# Reading a minibinder interface, mutation by mutation

The target is a DUF2442 domain-containing protein from Bacillota.

Target sequence: MNGRKIISAEINDGNPNAINVKLDNGVLLMLELTPKLHDPKFAEIQTLHLPRTDGSRVYWTNGASLSLDALMALLTDETGSENNT

Starting binder sequence: SRPPKQGFVFEVDPSLTPEEALREARRFALRFLTEELGIPAERITLDPIPDPREYTRRADPRYAEAVVAGVAVTFGGIGWPIFAQRRQ

The two are predicted to dock like this:
């Protein structure tokens, strides 16, 4: 995602485990964060921590952060089957 | 297992017909996937989504009203939608 910038980040109204990330090319990404919830830094996000952006990443006030590359990796994750139940 | 509710929404010219918007969605998806994600074009399948507003409504209802077209992207067993939305 060379040169791409994040315009906004917000919670998803229909899925509490997801966020919406808008890019400077007009694309809105609807991304499930479920694969990240095993990470202690992200475990708290579901408890009223709102996503923020500085243009290069999405971050939360508890110190959790995802670069644009990390956000895009969620789209190519081949975990279409159940994980660790 | 349930597929994740992931996807892209991008803006198109509000004057486009749904058929024109679908063509733009296919073109955008192919270009974005090849150029931004590095996925070879020959591995990408794009199928029209029959009810794109309903899918978007379940994902995030705020964006569904303006949706006019969508394509289901498939590569390597992974699939998610790309939707064209009229610019507000």
């Amino acid at each position: 995602m060379n040169g791409r910038k994040i315009i906004s980040a917000e919670i998803n109204d229909g899925n509490p485990n997801a966020i919406n990330v808008k890019l400077d090319n007009g694309v809105l990404l609807m991304l499930e964060l479920t694969p990240k919830l095993h990470d202690p830094k992200f475990a708290e996000i579901q408890t009223l921590h709102l996503p923020r952006t500085d243009g290069s990443r999405v971050y939360w006030t508890n110190g959790a952060s995802l670069s644009l590359d990390a956000l895009m990796a969620l789209l190519t994750d081949e975990t279409g089957s159940e994980n660790n139940t | 297992s349930r597929p994740p509710k992931q996807g892209f929404v991008f803006e198109v010219d509000p004057s486009l017909t749904p058929e024109e918007a679908l063509r733009e969605a296919r073109r955008f998806a192919l270009r974005f996937l090849t150029e931004e994600l590095g996925i070879p074009a020959e591995r990408i399948t794009l199928d029209p989504i029959p009810d794109p507003r309903e899918y978007t409504r379940r994902a995030d209802p705020r964006y569904a009203e303006a949706v006019v077209a969508g394509v289901a992207v498939t590569f390597g067993g992974i699939g998610w939608p790309i939707f064209a939305q009229r610019r507000q």

Every structure and binding outcome described here is predicted by computer, not measured.

## The loops and the edges of the interface

Q: The starting design is our first baseline. What does R62Y, in a binder loop, do to it?

A: The variant ranks lower. Arg62 forms salt bridges with the target's Glu10 and Asp13 and hydrogen-bonds to the backbone of target Ile11. With tyrosine, the binder cannot be placed reliably, so there are no new contacts to read. This acidic patch probably needs the positive charge that tyrosine lacks.

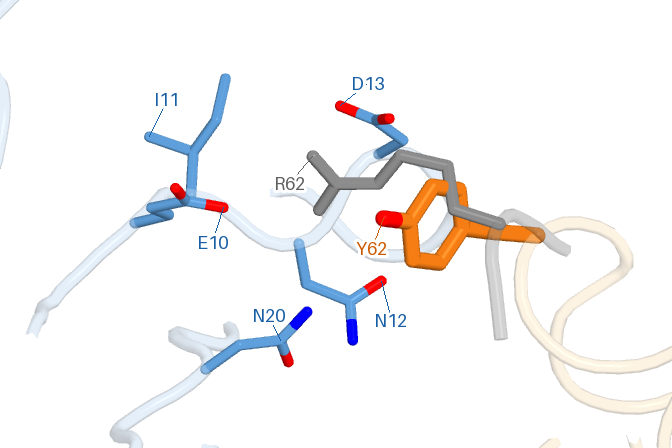
R62Y beside target Glu10, Ile11 and Asp13, with the old side chain in gray, the new one in orange and target residues in blue. These views use one predicted model apiece and draw its polar contacts as dashes; the text follows the consensus of the predictions, so the two can differ.

Q: How does I78K, on the binder's fourth strand, fare?

A: It ranks about the same and is not kept. Ile78 rests against target Thr76 and Glu78. Lysine still touches Glu78 and hydrogen-bonds to the backbone of target Thr76 and Asp77, apparently an even trade of packing for polar contacts.

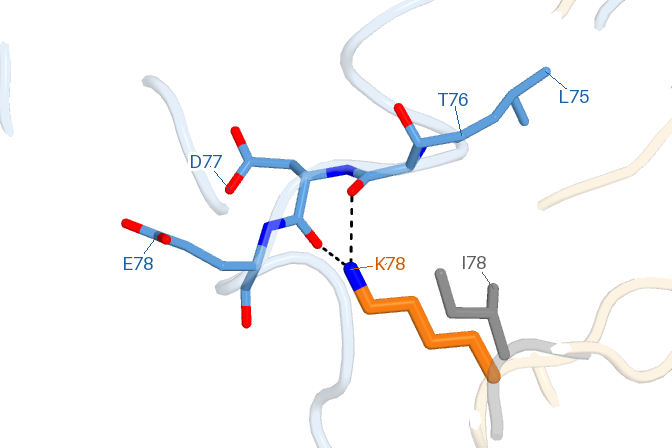
I78K with target Thr76, Asp77 and Glu78.

Q: What happens when two loop mutations, Q6W and D60K, come together?

A: The result is a poorer predicted binder, with no dependable pose. In the baseline, binder Gln6 lies against target Leu31 and Glu32. Binder Asp60 sits near the target's acidic Glu10 and Asp13, so reversing its charge looks attractive, but it also hydrogen-bonds to target Asn20 and the Asp13 backbone. Disturbing those bonds could be costly, as could the bulk of tryptophan, and this round cannot separate the two.

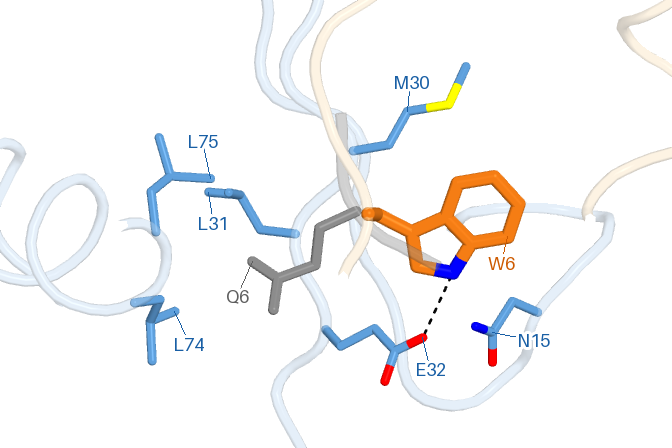
Q6W with target Leu31, Glu32, Leu74 and Leu75.

Q: Does shortening an acidic side chain in the binder's first helix, E36D, matter?

A: Predicted binding is essentially unchanged, and Glu36 stays. Both side chains touch target Met1 and form a salt bridge with target Arg4, which suggests that either length can reach.

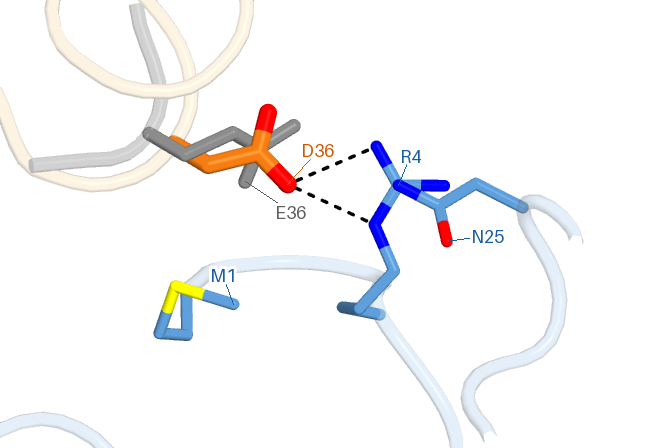
E36D near target Met1 and Arg4.

Q: What about S1L, at the binder's N-terminus?

A: It is level with the baseline by the score, so Ser1 remains. Neither residue has a lasting contact with the target. Elsewhere, the backbone hydrogen bond from binder Ala59 to target Asn12 disappears without evident cost.

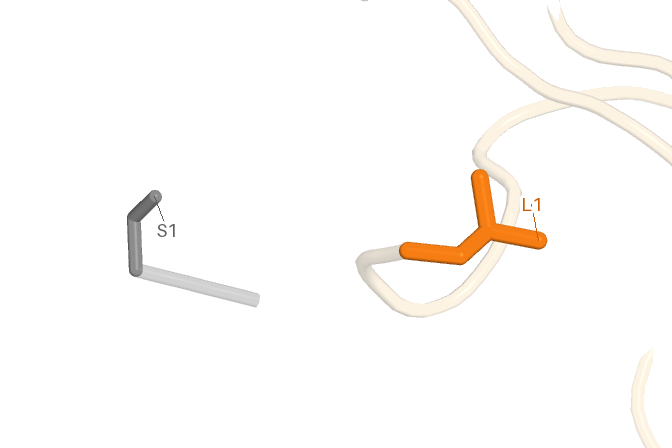
S1L, with the old binder laid onto the new pose and no target residue close enough to draw.

## The second helix and the target's tail

Q: Y55V puts a smaller side chain in the binder's second helix. How does it rank?

A: Far higher, and it becomes the baseline. Neither Tyr55 nor Val55 holds a steady target contact, and the visible changes lie elsewhere. Binder Lys5 now packs against target Glu32, pairs with it backbone to backbone, and hydrogen-bonds to the backbone of target Gly80, while binder Gln6 stops packing against Glu32. Removing the ring may let the binder settle differently, though contacts at position 55 do not explain the gain.

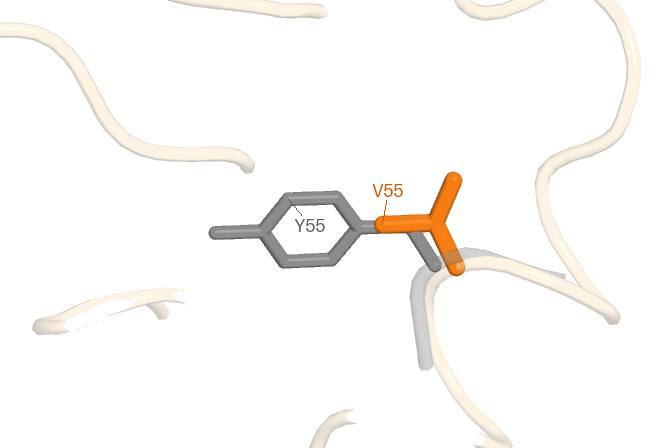
Y55V, with no target residue near enough to be shown.

Q: With Val55 in place, what does G79V do on the fourth strand?

A: The modelled interaction gets weaker. The backbone of binder Gly79 hydrogen-bonds to target Asn83, whereas valine keeps no regular contact. Binder Lys5 also loses its backbone bond with target Glu32, and new contacts with target Leu74 and Leu75 do not compensate. Glycine may allow a backbone shape that branched valine resists.

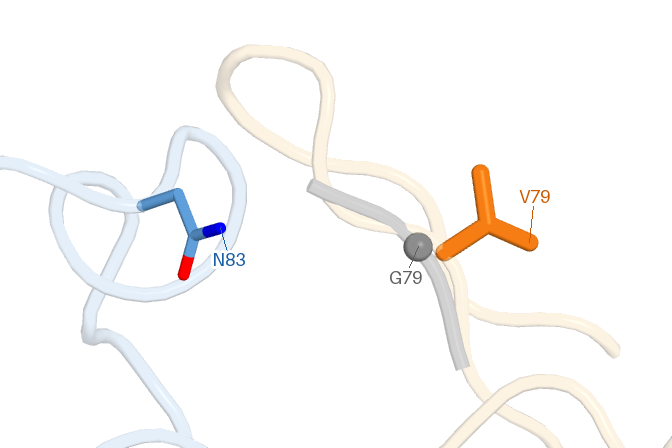
G79V next to target Asn83.

Q: How do K5H, in the binder's opening loop, and F8Y, on its first strand, perform as a pair?

A: They are predicted to impair binding. Lys5 reaches target Glu32 and the tail from Gly80 to Glu82, while histidine only grazes target Met30, Leu31 and Glu32. Tyr8 keeps the contacts of Phe8 with target Val27 and Leu29 and adds Leu75. The lost lysine contacts are one plausible cause and a hydroxyl among hydrophobic residues is another, but neither mutation is tested alone.

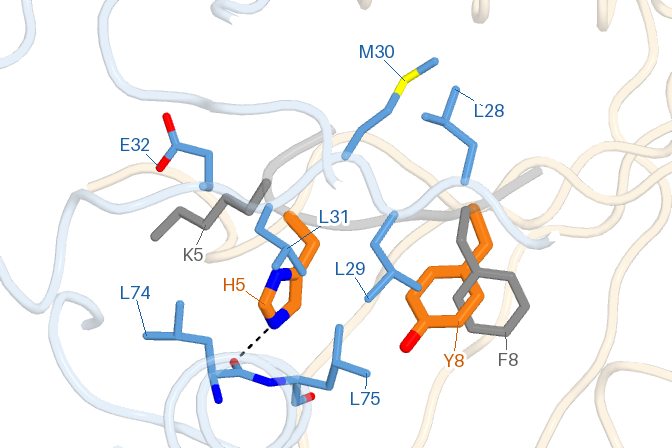
K5H and F8Y with target Leu29, Met30, Leu31, Glu32 and Leu75.

Q: Back on the fourth strand, what comes of I78R?

A: The variant is inferior by the score. Arginine still touches target Thr76 and trades packing against target Glu78 for a salt bridge with Asp77. Among other shifts, binder Lys5 lets go of target Gly80, and binder Gln6 loses a hydrogen bond to target Glu32. Since lysine made no difference on the earlier baseline, positive charge here seems to offer no net benefit.

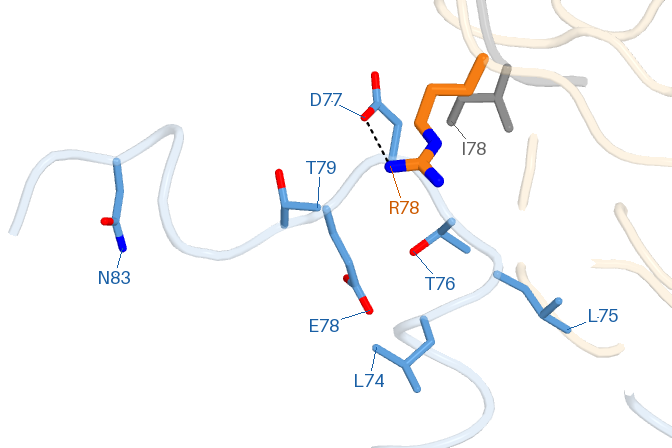
I78R beside target Thr76, Asp77 and Glu78.

## Around the acidic patch and target Met30

Q: What follows from combining A59L, in the second helix, with F75L, on the third strand?

A: The design ranks far lower. In the baseline, the backbone of Ala59 bonds to target Asn12, and binder Phe75 leans on target Thr76. The double mutant has no trustworthy placement on the target, so its contacts cannot tell us which mutation is responsible.

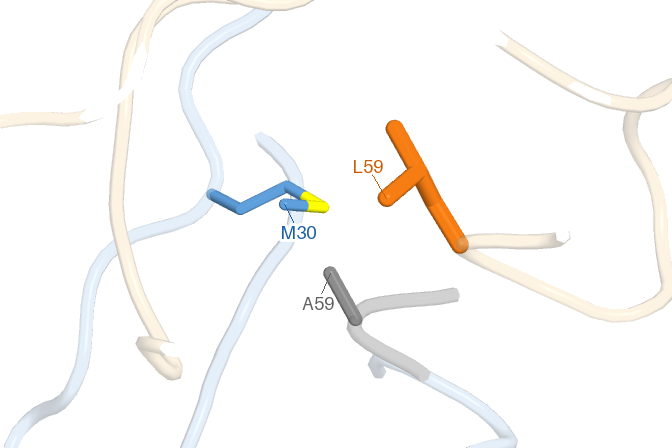
A59L, one of this round's two mutations, with target Met30.

Q: P61K places a positive charge in the binder loop facing target Asp13. What is the effect?

A: The modelled interaction becomes much weaker. Pro61 packs against Asp13, but lysine finds no steady partner, and binder Lys5 loses its hydrogen bonds with target Glu32 and Gly80. Proline's rigid ring probably helps hold its neighbors, Asp60 and Arg62, in position.

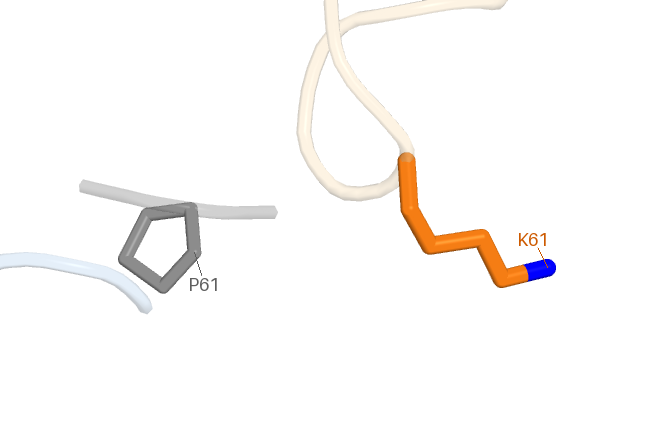
P61K, with the old binder overlaid on the new pose and no target residue within drawing range.

Q: And A59L on its own?

A: It is a better predicted binder and joins Y55V in the baseline. Leucine keeps the backbone bond to target Asn12 and adds packing against target Met30, a natural hydrophobic partner and a likely source of the gain. Binder Lys5 exchanges its bonds with target Glu32 and Gly80 for one to Asn15, and binder Gln6 gains one to the backbone of target Leu74. The earlier double mutant's drop now points to F75L, alone or in combination.

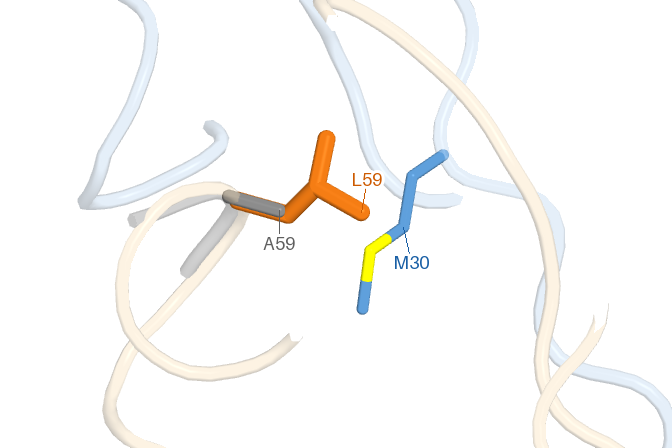
A59L alongside target Met30.

## The hydrophobic surface and the paired strands

Q: What does F32M change in the binder's first helix?

A: The ranking hardly moves, and Phe32 is retained. Its ring packs against target Met72 and Leu75, while methionine only brushes Met72. Binder Phe8 picks up a contact with Leu75, which may offset the loss.

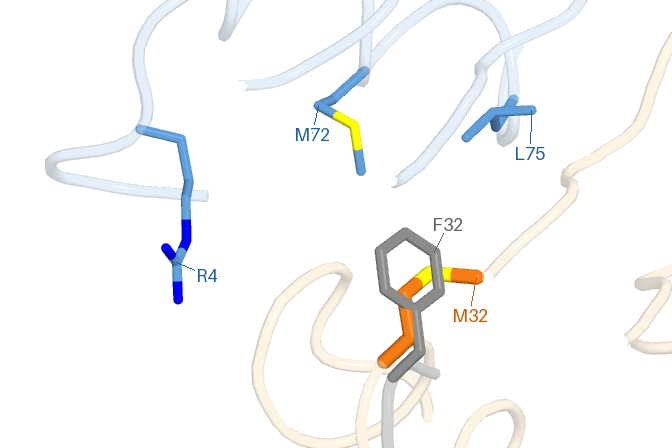
F32M with target Arg4, Met72 and Leu75.

Q: V73L adds a single carbon on the third strand. How does the design respond?

A: It is a far poorer predicted binder. Neither side chain steadily touches the target, yet the pose shifts. Binder Lys5 and Glu36 lose hydrogen bonds to target Asn15 and Met1, respectively, and binder Phe32 leaves target Leu75. A new salt bridge from binder Glu11 to target Lys22 does not rescue it. Leucine may disturb the binder's own packing.

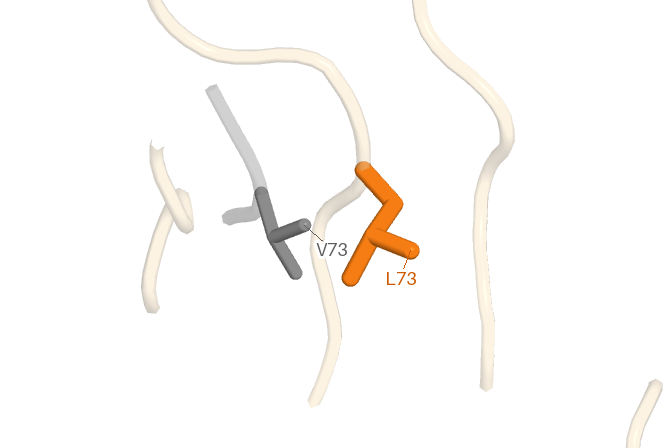
V73L, with no target residue close enough to appear.

Q: How do F8V and V9I, neighbors on the first strand, fare together?

A: They are predicted to improve binding greatly, and both enter the baseline. Val8 keeps the contact with target Leu29 and adds target Leu75. Ile9 preserves the backbone pairing and packing with target Leu28 and also reaches Met30. Meanwhile, binder Phe28 meets target Val27, and binder Leu37 meets target Met72 and Leu75. The hydrophobic surfaces seem to fit more closely, although the credit cannot be divided between the mutations.

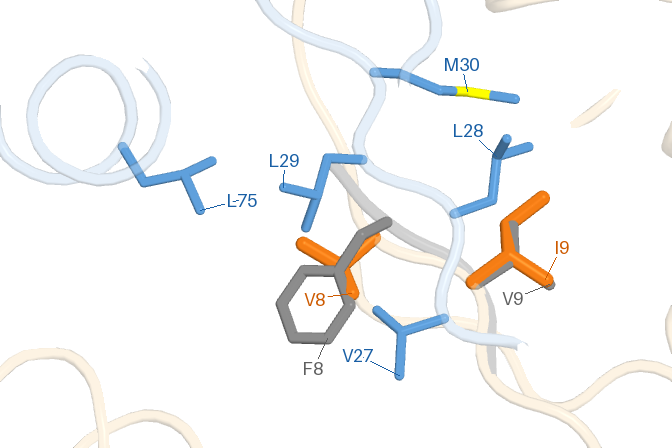
F8V and V9I with target Val27, Leu28, Leu29, Met30 and Leu75.

Q: What results from G7I, on the same strand, together with the loop mutation Y63N?

A: The pair ranks lower and is dropped. Ile7 keeps glycine's backbone bond with target Met30 and packs against that residue, but binder Ile9 loses its own Met30 contact. Tyr63 hydrogen-bonds to target Glu10 and covers target Leu28 and Met30, whereas the shorter asparagine scarcely reaches Leu28. Either the missing ring or crowding around Met30 could account for the decline.

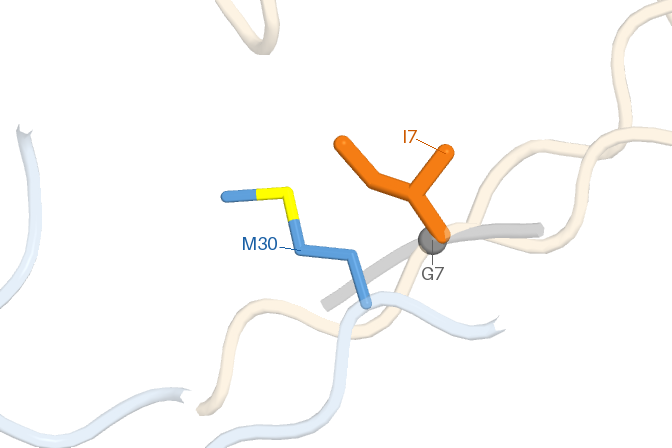
G7I beside target Met30.

## The interface as a whole

The best design of the series carries F8V, V9I, Y55V and A59L. It ranks far higher than the start, and its interface is predicted with confidence.

Final binder sequence: SRPPKQGVIFEVDPSLTPEEALREARRFALRFLTEELGIPAERITLDPIPDPREVTRRLDPRYAEAVVAGVAVTFGGIGWPIFAQRRQ

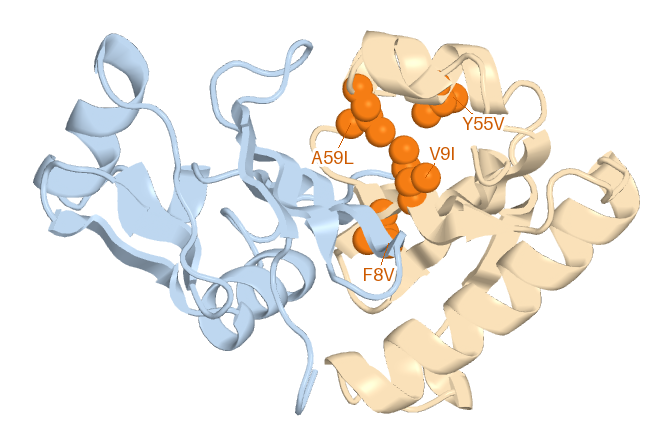
The final complex, with the target in pale blue, the binder in pale orange and side chains that differ from the start as orange spheres.

The predictions favor a binder strand that pairs, through the backbones of Gly7 and Ile9, with target Met30 and Leu28. Hydrophobic side chains surround that pairing. Binder Ile9, Leu59 and Tyr63 gather on target Met30, while binder Val8, Phe32, Leu37 and Trp80 cover target Leu75. The branched Val8 and Ile9 are favored as a pair.

At the target's acidic Glu10 and Asp13, the models prefer the binder loop intact, with Asp60 for hydrogen bonds, Pro61 probably for shape and Arg62 for positive charge. Away from direct contact, they favor valine at binder positions 55 and 73. There is some latitude at binder position 1, for either acid at 36, and for methionine at 32.

The single mutations to avoid, by these predictions, are R62Y, P61K, V73L, I78R and G79V, and F75L is suspect. The pairs Q6W with D60K, K5H with F8Y, and G7I with Y63N are also disfavored. Although the target offers several acidic residues, no added positive charge tried here raises the ranking, and the predictions lean instead toward well-fitted hydrophobic packing around the existing polar contacts.